Binding an arginine-rich site on a DUF86 domain-containing protein

The site on this DUF86 domain-containing protein posed a mixed chemical problem. Its helices presented positively charged arginines, while its loops placed aromatic rings beside acidic side chains. A binder had to accommodate both kinds of charge and cover the rings without burying polar groups unpaired. The binder here was a nanobody of 118 residues. All structures and binding outcomes below came from computation, and none was measured.

Target sequence: MVNFQKVDKQLKMLDNYLSILSQLSNINHNEFINDPRNYGSAERFLQLAIETTLNIGNHIISIYNFEAPKDYSDIFIILGNHGVLPKDFAKELTNMARFRNRLVHIYWEIDTSRVYTIIQTKLKDFEDFKKYILAFLA

Starting nanobody: QVQLQESGGGLVQPGGSLRLSCIASGRTLSNYDMGWFRQVPGKERTFVSGIYDDDGSGYYVNSVKGRFTISRDRAKNTVYLQMNSLKPEDTAVYYCAALNLDIAKDYWGQGTQVTVSS

Predicted complex (target, then binder):
């Protein structure tokens, strides 16, 4: 039995995170990098958005009994190998999983301009992820 | 497993320059960010500069921007820190570090001393 309630809840959570990130993307670059309330929020919600996609992916792997992932970036590769995501898109999403690992590492500082670029240019990838997940489960 | 060895430290006068090198061995450093940290005795190790694996862009703490340049030679498995316009406050042990982007684990060299003094 596929657990649609858990996936649906996580997709709604992702929508909330993306809404906040979209609002933050409207702030000009100088205002963004000079106010920790802006870049701190963007860093946190970007981390949450990426983790939510990983959680959805991991849930699908478990329900459909795909191979166990070795690490976070492996989750998207497995989804690509099983036709849940197109392989090229799955490979692109591993870069986001790797970026999440930059966000959580406490000793390494993060380039706030890089975070700004991601919220300007990569939020569509989360929308595309949702589309592919919904299509797979239909 | 990654092993890192720094070199290029030494004594230099204020305003002088040094170039630190970090040679990596044990495996290819694909999917690793590289960076430099520094530590003054009795204080915590602090971030100085990093270079992103995916696009090779360097980034810096404010106190070294415009003076330090990080660069990477993948063929030699080597990362450099060009330190110009050195100040006494740059005196520290400098550590090379590698961050495995797939598992969020870092690896450290043993450090090289940089002393900026008259």
């Amino acid at each position: 039995m596929v657990n649609f309630q858990k996936v649906d809840k996580q997709l709604k959570m992702l929508d909330n995170y993306l809404s906040i990130l979209s609002q933050l993307s409207n702030i000009n670059h100088n205002e963004f990098i000079n106010d920790p309330r802006n870049y701190g929020s963007a860093e946190r919600f970007l981390q949450l958005a990426i983790e939510t996609t990983l959680n959805i992916g991991n849930h699908i792997i478990s329900i459909y009994n795909f191979e166990a992932p070795k690490d976070y970036s492996d989750i998207f590769i497995i989804l690509g190998n099983h036709g849940v995501l197109p392989k090229d898109f799955a490979k692109e999403l591993t870069n986001m999983a790797r970026f999440r690992n930059r966000l959580v590492h406490i000793y390494w500082e993060i380039d706030t301009s890089r975070v700004y670029t991601i919220i300007q240019t990569k939020l569509k990838d989360f929308e595309d992820f949702k589309k592919y997940i919904l299509a797979f489960l239909a | 497993q990654v092993q890192l060895q720094e070199s290029g430290g030494g004594l230099v006068q204020p305003g002088g320059s040094l170039r630190l090198s970090c040679i990596a061995s044990g495996r290819t450093l694909s999917n690793y960010d590289m960076g430099w940290f520094r530590q003054v005795p009795g204080k915590e190790r602090t971030f100085v500069s990093g270079i992103y694996d995916d696009d090779g862009s360097g980034y810096y703490v404010n106190s070294v921007k415009g003076r330090f340049t990080i660069s990477r030679d993948r063929a030699k498995n080597t990362v450099y820190l060009q330190m110009n316009s050195l100040k006494p406050e740059d005196t520290a042990v400098y550590y090379c570090a590698a961050l495995n982007l797939d598992i969020a684990k870092d690896y450290w060299g043993q450090g090289t001393q940089v002393t900026v003094s008259s």

Numbering runs sequentially along each chain, without an antibody scheme. In the starting model, the nanobody's CDR1 and CDR2 faced the target's R98, R102 and R114, its framework residues F37 and F47 lay against the target's W108, and CDR3 reached from R98 to W108. Every mutation was made in the nanobody, and each variant was compared with the best design so far, called the reference.

1. As a variant of the starting design, D33S/D54N was predicted to be a much weaker binder. D33 in CDR1 had formed a salt bridge with the target's R102, and D54 in CDR2 had paired with R102 and R114. The variant yielded no reliable pose. Removing negative charge opposite the arginines was a plausible cause, although the mutations' separate effects could not be told apart.

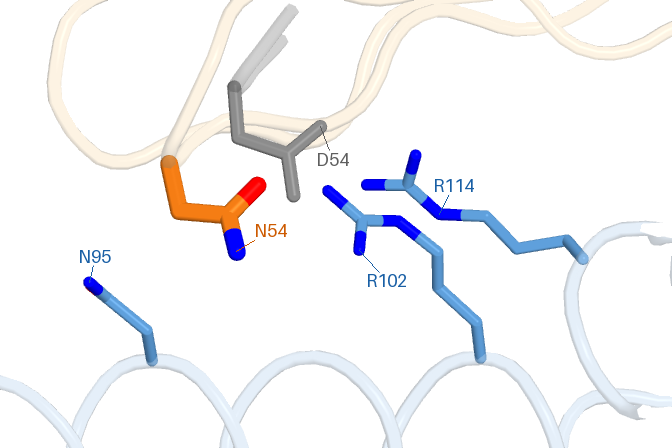
D54N near the target's N95, R102 and R114, with the old side chain gray, the new one orange and target residues blue. The close-ups each come from a single predicted structure, whose polar contacts are dashed; the text counts only contacts that most of the models share.

2. Following G35N/Y59F, predicted affinity decreased sharply. In CDR2, Y59 had hydrogen-bonded to the backbone of the target's E109 and rested on D111, whereas F59, lacking the hydroxyl, only lay against E109. In CDR1, N35 pressed on the target's W108, which glycine had scarcely reached, and the nanobody's F37 and F47 lost their hold on that ring. Crowding, the missing hydrogen bond or both may have been responsible.

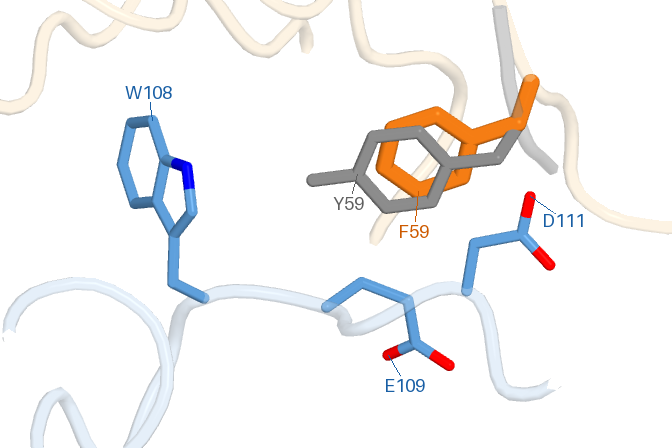
Y59F beside the target's W108, E109 and D111.

3. Under D106E, the modelled interface became weaker. The longer CDR3 side chain kept the aspartate's hydrogen bond and packing with the target's H105, and added a hydrogen bond to W108. These contacts did not explain the decline.

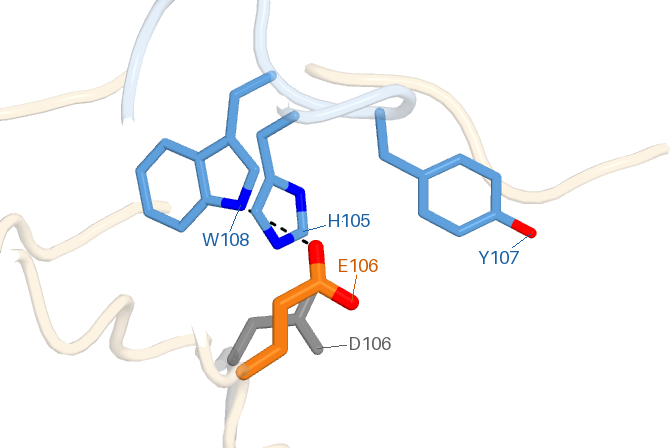
D106E with the target's H105, Y107 and W108.

4. The Y52W/Y59K variant's affinity was estimated to be far lower than the reference's. In CDR2, W52 retained the tyrosine's packing on the target's R102, D111 and R114 and reached the target's F99, but lost the hydrogen bond to the D111 backbone. K59 traded its hydrogen bond to the E109 backbone for a salt bridge with D111. The new contacts apparently could not replace the tyrosines' grip on the loop backbone.

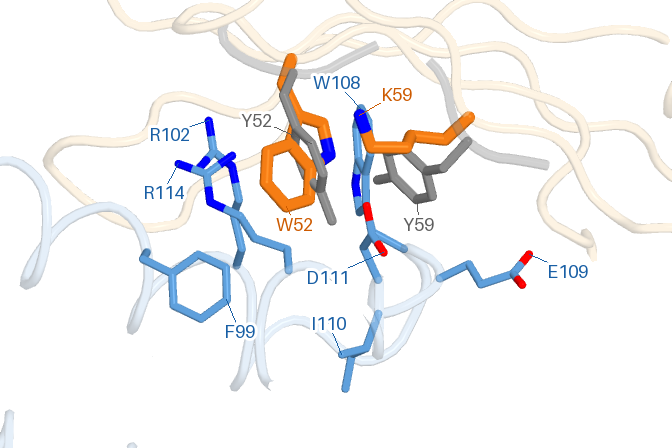
Y52W/Y59K amid the target's F99, R102, W108, E109, I110, D111 and R114.

5. With D54L/S57T in CDR2, affinity was expected to fall steeply. Leucine gave up the salt bridges to the target's R102 and R114 and merely grazed N95 and R114, while position 57 remained at the fringe of R114. The nanobody's Y52 also lost its packing on R102. The missing carboxylate seemed the likelier cause, though neither mutation was tested alone.

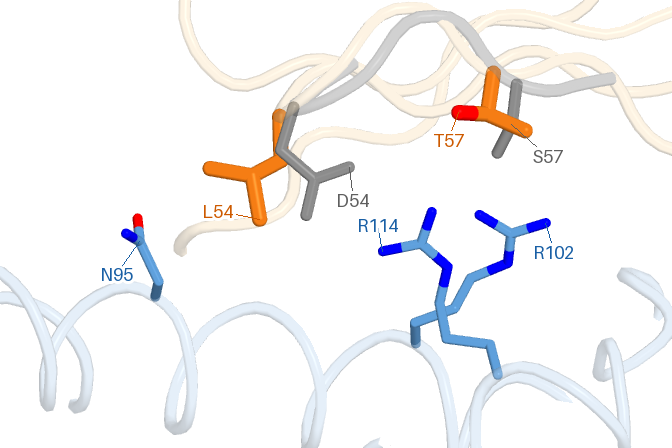
D54L/S57T near the target's N95, R102 and R114.

6. With Y52V installed, the nanobody was predicted to be an inferior binder. Tyrosine had lain against the target's R102, D111 and R114 and hydrogen-bonded to the D111 backbone, but valine only brushed the arginines. A short, branched side chain probably could not span this space, and it had no hydroxyl to offer.

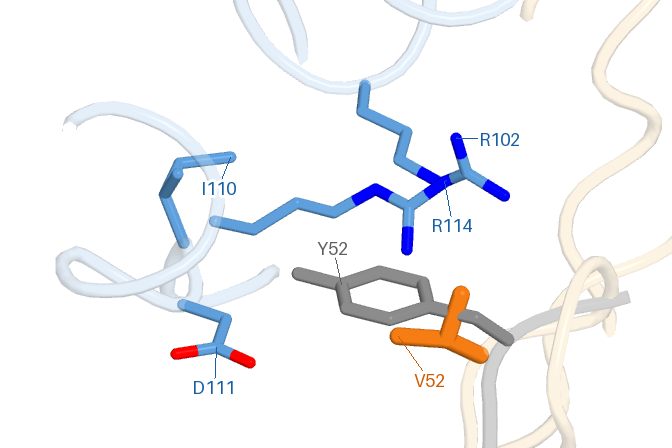
Y52V with the target's R102, I110, D111 and R114.

7. The L101F variant was computed to bind more weakly than the reference. Like leucine, this CDR3 phenylalanine packed on the target's R98 and R102 and made a backbone hydrogen bond to N101. However, the nanobody's D54 lost its salt bridge to R102, suggesting that the bulky ring disturbed the arrangement around that arginine.

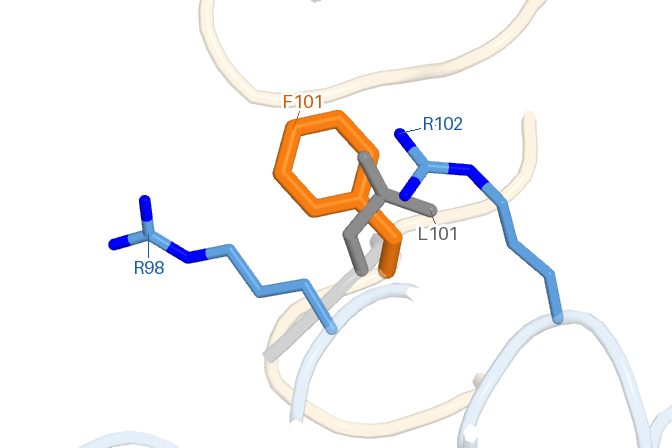
L101F against the target's R98 and R102.

8. After D54E, predicted affinity was maintained. Glutamate reproduced the aspartate's salt bridges with the target's R102 and R114, so this CDR2 position seemed to tolerate extra length when its charge was preserved. With no clear gain, the mutation was not carried forward.

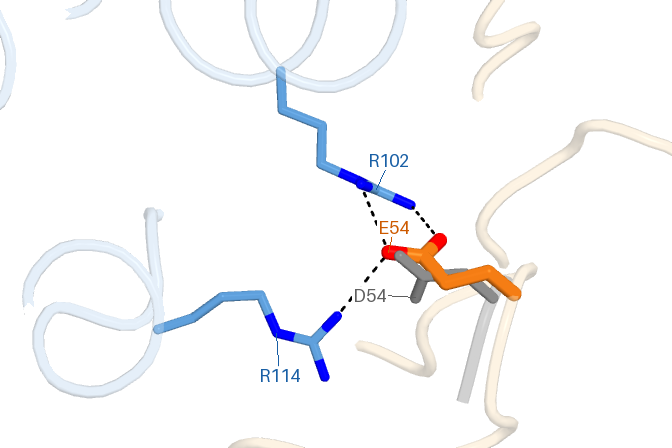
D54E facing the target's R102 and R114.

9. Under D54E/A97I, the computed interface weakened. E54 again paired with the target's R102 and R114, and I97 in CDR3 touched W108 as alanine had, but the nanobody's Y59 lost its hydrogen bond to the E109 backbone. Since D54E alone had been neutral, isoleucine was the probable cause, perhaps because its bulk displaced the target's loop.

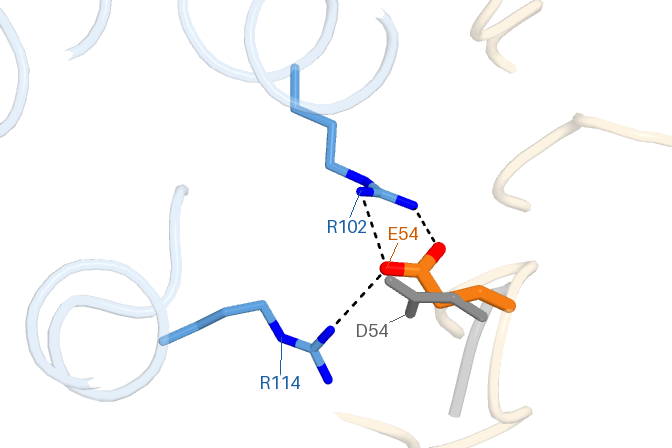
D54E, from the D54E/A97I variant, with the target's R102 and R114.

10. The affinity of D33V was estimated to be far below that of the reference. Valine could not form the aspartate's salt bridge with the target's R102, and no dependable pose emerged. This single mutation showed the sensitivity of position 33, and suggested that D33S could have contributed to the loss in variant 1.

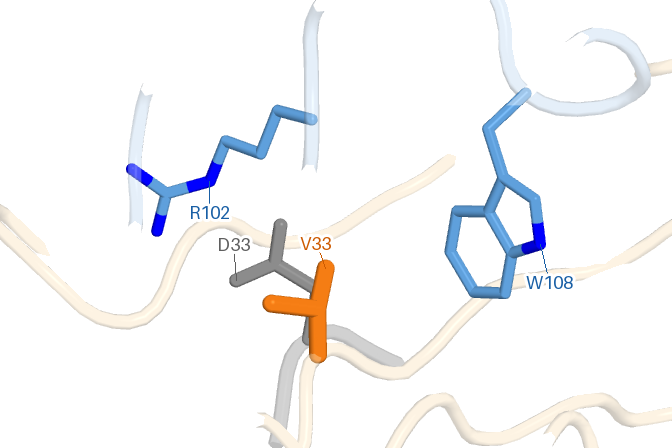
D33V laid onto the earlier design's pose, with the target's R102 and W108.

11. With A97V/D102G in CDR3, a large drop in affinity was predicted. The nanobody's A97 had touched the target's W108. Its D102, although close to the like-charged D71 of the target, had formed a salt bridge with R98 and hydrogen bonds with S73 and N101. The variant could not be placed with confidence, so lost charge, a more flexible loop and crowding at W108 all remained possible explanations.

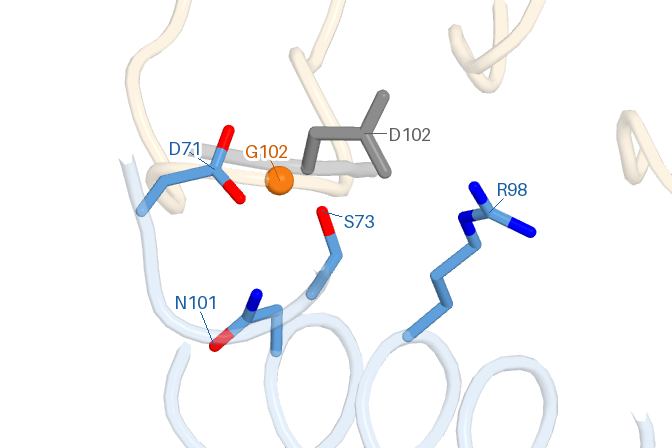
D102G near the target's D71, S73, R98 and N101.

12. Carrying M34L/L99F, the nanobody was modelled as a superior binder, and it became the reference. In CDR3, F99 extended the leucine's packing on the target's H105 and W108 to N101, while position 34 in CDR1 still hardly touched W108. The nanobody's D106 gained a hydrogen bond to W108, though its D102 lost the backbone bond to N101. A broad ring probably filled this aromatic corner better, but a contribution from M34L could not be excluded.

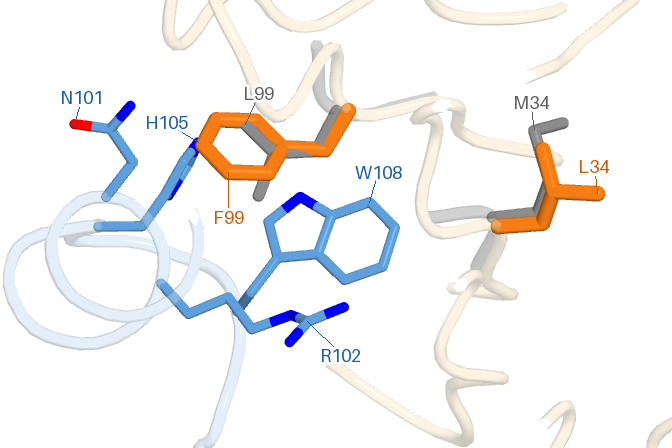
M34L/L99F with the target's N101, R102, H105 and W108.

13. Relative to the new reference, L101F/D102F was predicted to be a far weaker binder. The nanobody's L101 had rested on the target's R98 and R102, and its D102 had engaged R98 and S73. No trustworthy pose was found. L101F had already been unfavorable alone, and replacing the neighboring acid with another ring may have compounded the problem.

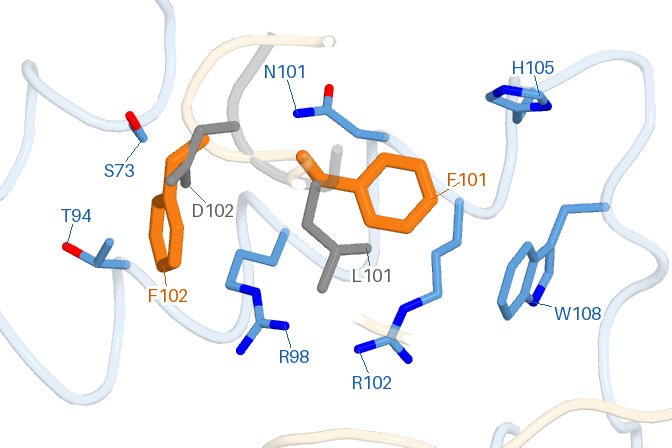
L101F/D102F among the target's S73, T94, R98, N101, R102, H105 and W108.

14. Following D33E, computed affinity decreased greatly. Glutamate kept the salt bridge with the target's R102 and the packing on W108. Yet the nanobody's D54 lost R102, and its Y52 and Y59 lost their hydrogen bonds to the target's backbone, with Y52 bonding to the D111 side chain instead. Position 33 apparently needed the short reach of aspartate as well as its charge.

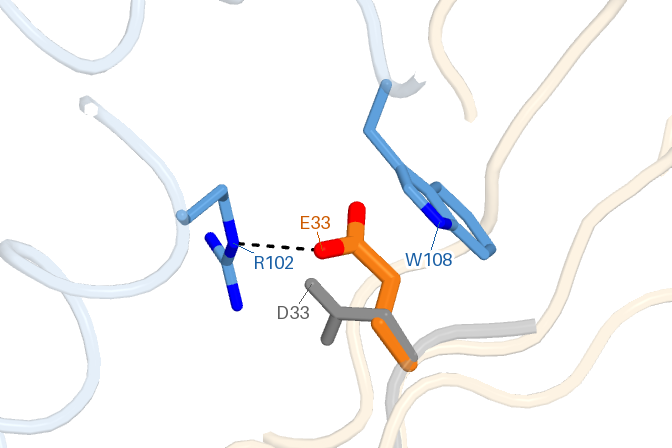
D33E beside the target's R102 and W108.

15. Under L101P, the predicted interface became stronger, and this variant became the reference, retaining M34L/L99F. Proline kept the packing on the target's R98 and R102 and the backbone hydrogen bond to N101. The nanobody's D53 gained salt bridges with R98 and R102, while its D54 released R102 and its D102 lost S73. The compact ring may have stiffened CDR3 and let the arginines find better partners, despite the nanobody's D55 now lying near the target's acidic D111.

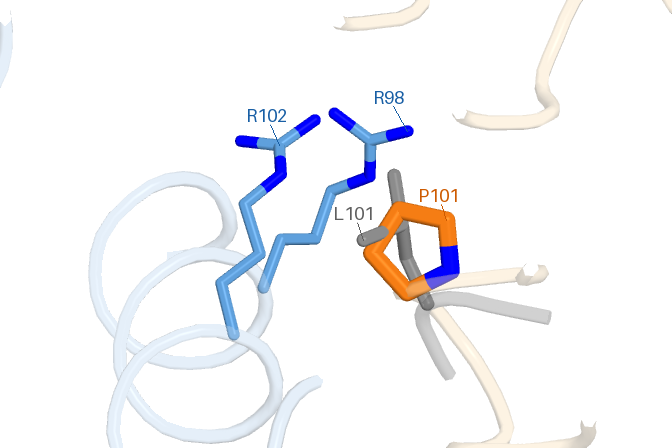
L101P against the target's R98 and R102.

16. The F99Y variant's affinity was estimated to be close to the reference's, and the mutation was not kept. Both rings at this CDR3 position packed on the target's N101, R102, H105 and W108, and tyrosine added a hydrogen bond to the N101 backbone. That bond may only have repaid the cost of removing water from the hydroxyl.

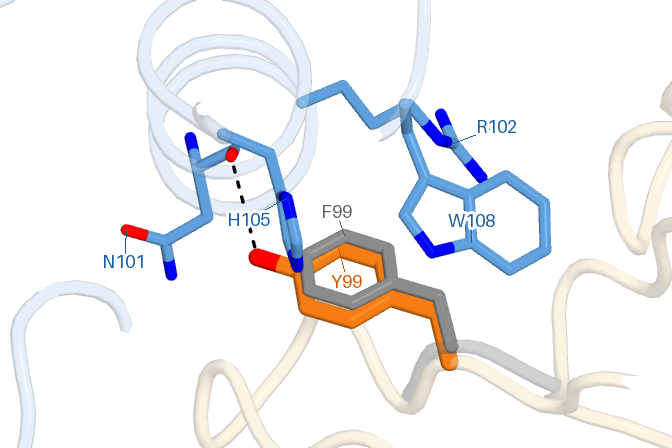
F99Y with the target's N101, R102, H105 and W108.

17. With Y52F/D55I in CDR2, affinity was expected to decrease markedly. F52 packed on the target's W108 and D111 but lost R102, R114 and the hydrogen bond to the D111 backbone. I55 removed the like-charge pairing with D111 but replaced a salt bridge to R114 with simple packing, and the nanobody's Y59 lost its bond to the E109 backbone. The polar losses probably outweighed any relief of repulsion, although neither mutation could be blamed alone.

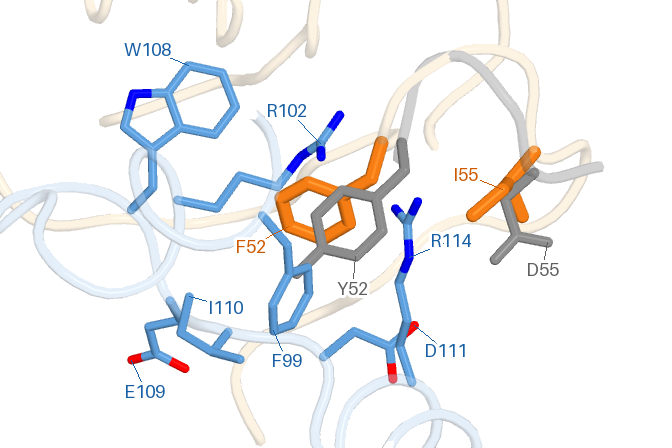
Y52F/D55I amid the target's F99, R102, W108, E109, I110, D111 and R114.

The best design overall was variant 15, carrying M34L/L99F/L101P. It was predicted to bind far better than the starting nanobody, with a confidently modelled interface.

Final nanobody: QVQLQESGGGLVQPGGSLRLSCIASGRTLSNYDLGWFRQVPGKERTFVSGIYDDDGSGYYVNSVKGRFTISRDRAKNTVYLQMNSLKPEDTAVYYCAAFNPDIAKDYWGQGTQVTVSS

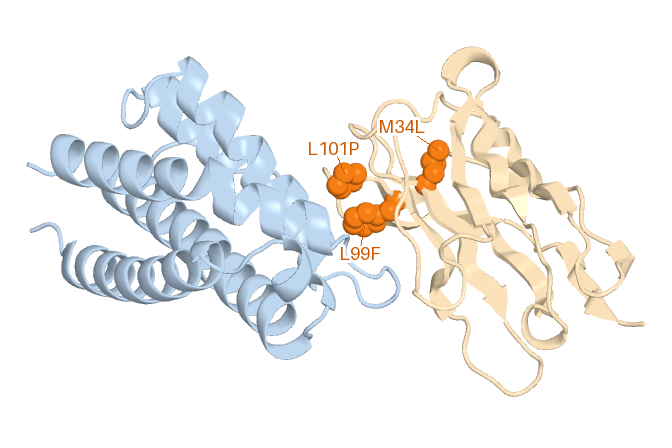
The whole final complex, with the target pale blue, the nanobody pale orange and side chains that differ from the start as orange spheres.

The predictions favored acidic side chains opposite the target's R98, R102 and R114, supplied by the nanobody's D33, D53, D54, D55 and D102. Position 33 needed aspartate specifically, whereas position 54 also accepted glutamate. They favored tyrosines at nanobody positions 52 and 59, able both to pack and to hydrogen-bond to the backbone of the target's loop. In CDR3, they favored phenylalanine or tyrosine at 99, against the target's H105 and W108, and compact proline at 101, against its R98 and R102. The nanobody's F37 and F47 completed the cover over W108.

The changes to avoid, on these predictions, were removing the arginine-facing acids, replacing either CDR2 tyrosine, lengthening D33 or D106, and placing a large ring at nanobody position 101. Extra bulk at nanobody positions 35 and 97, beside the target's W108, also looked unfavorable, though it was tested only in combination with other mutations.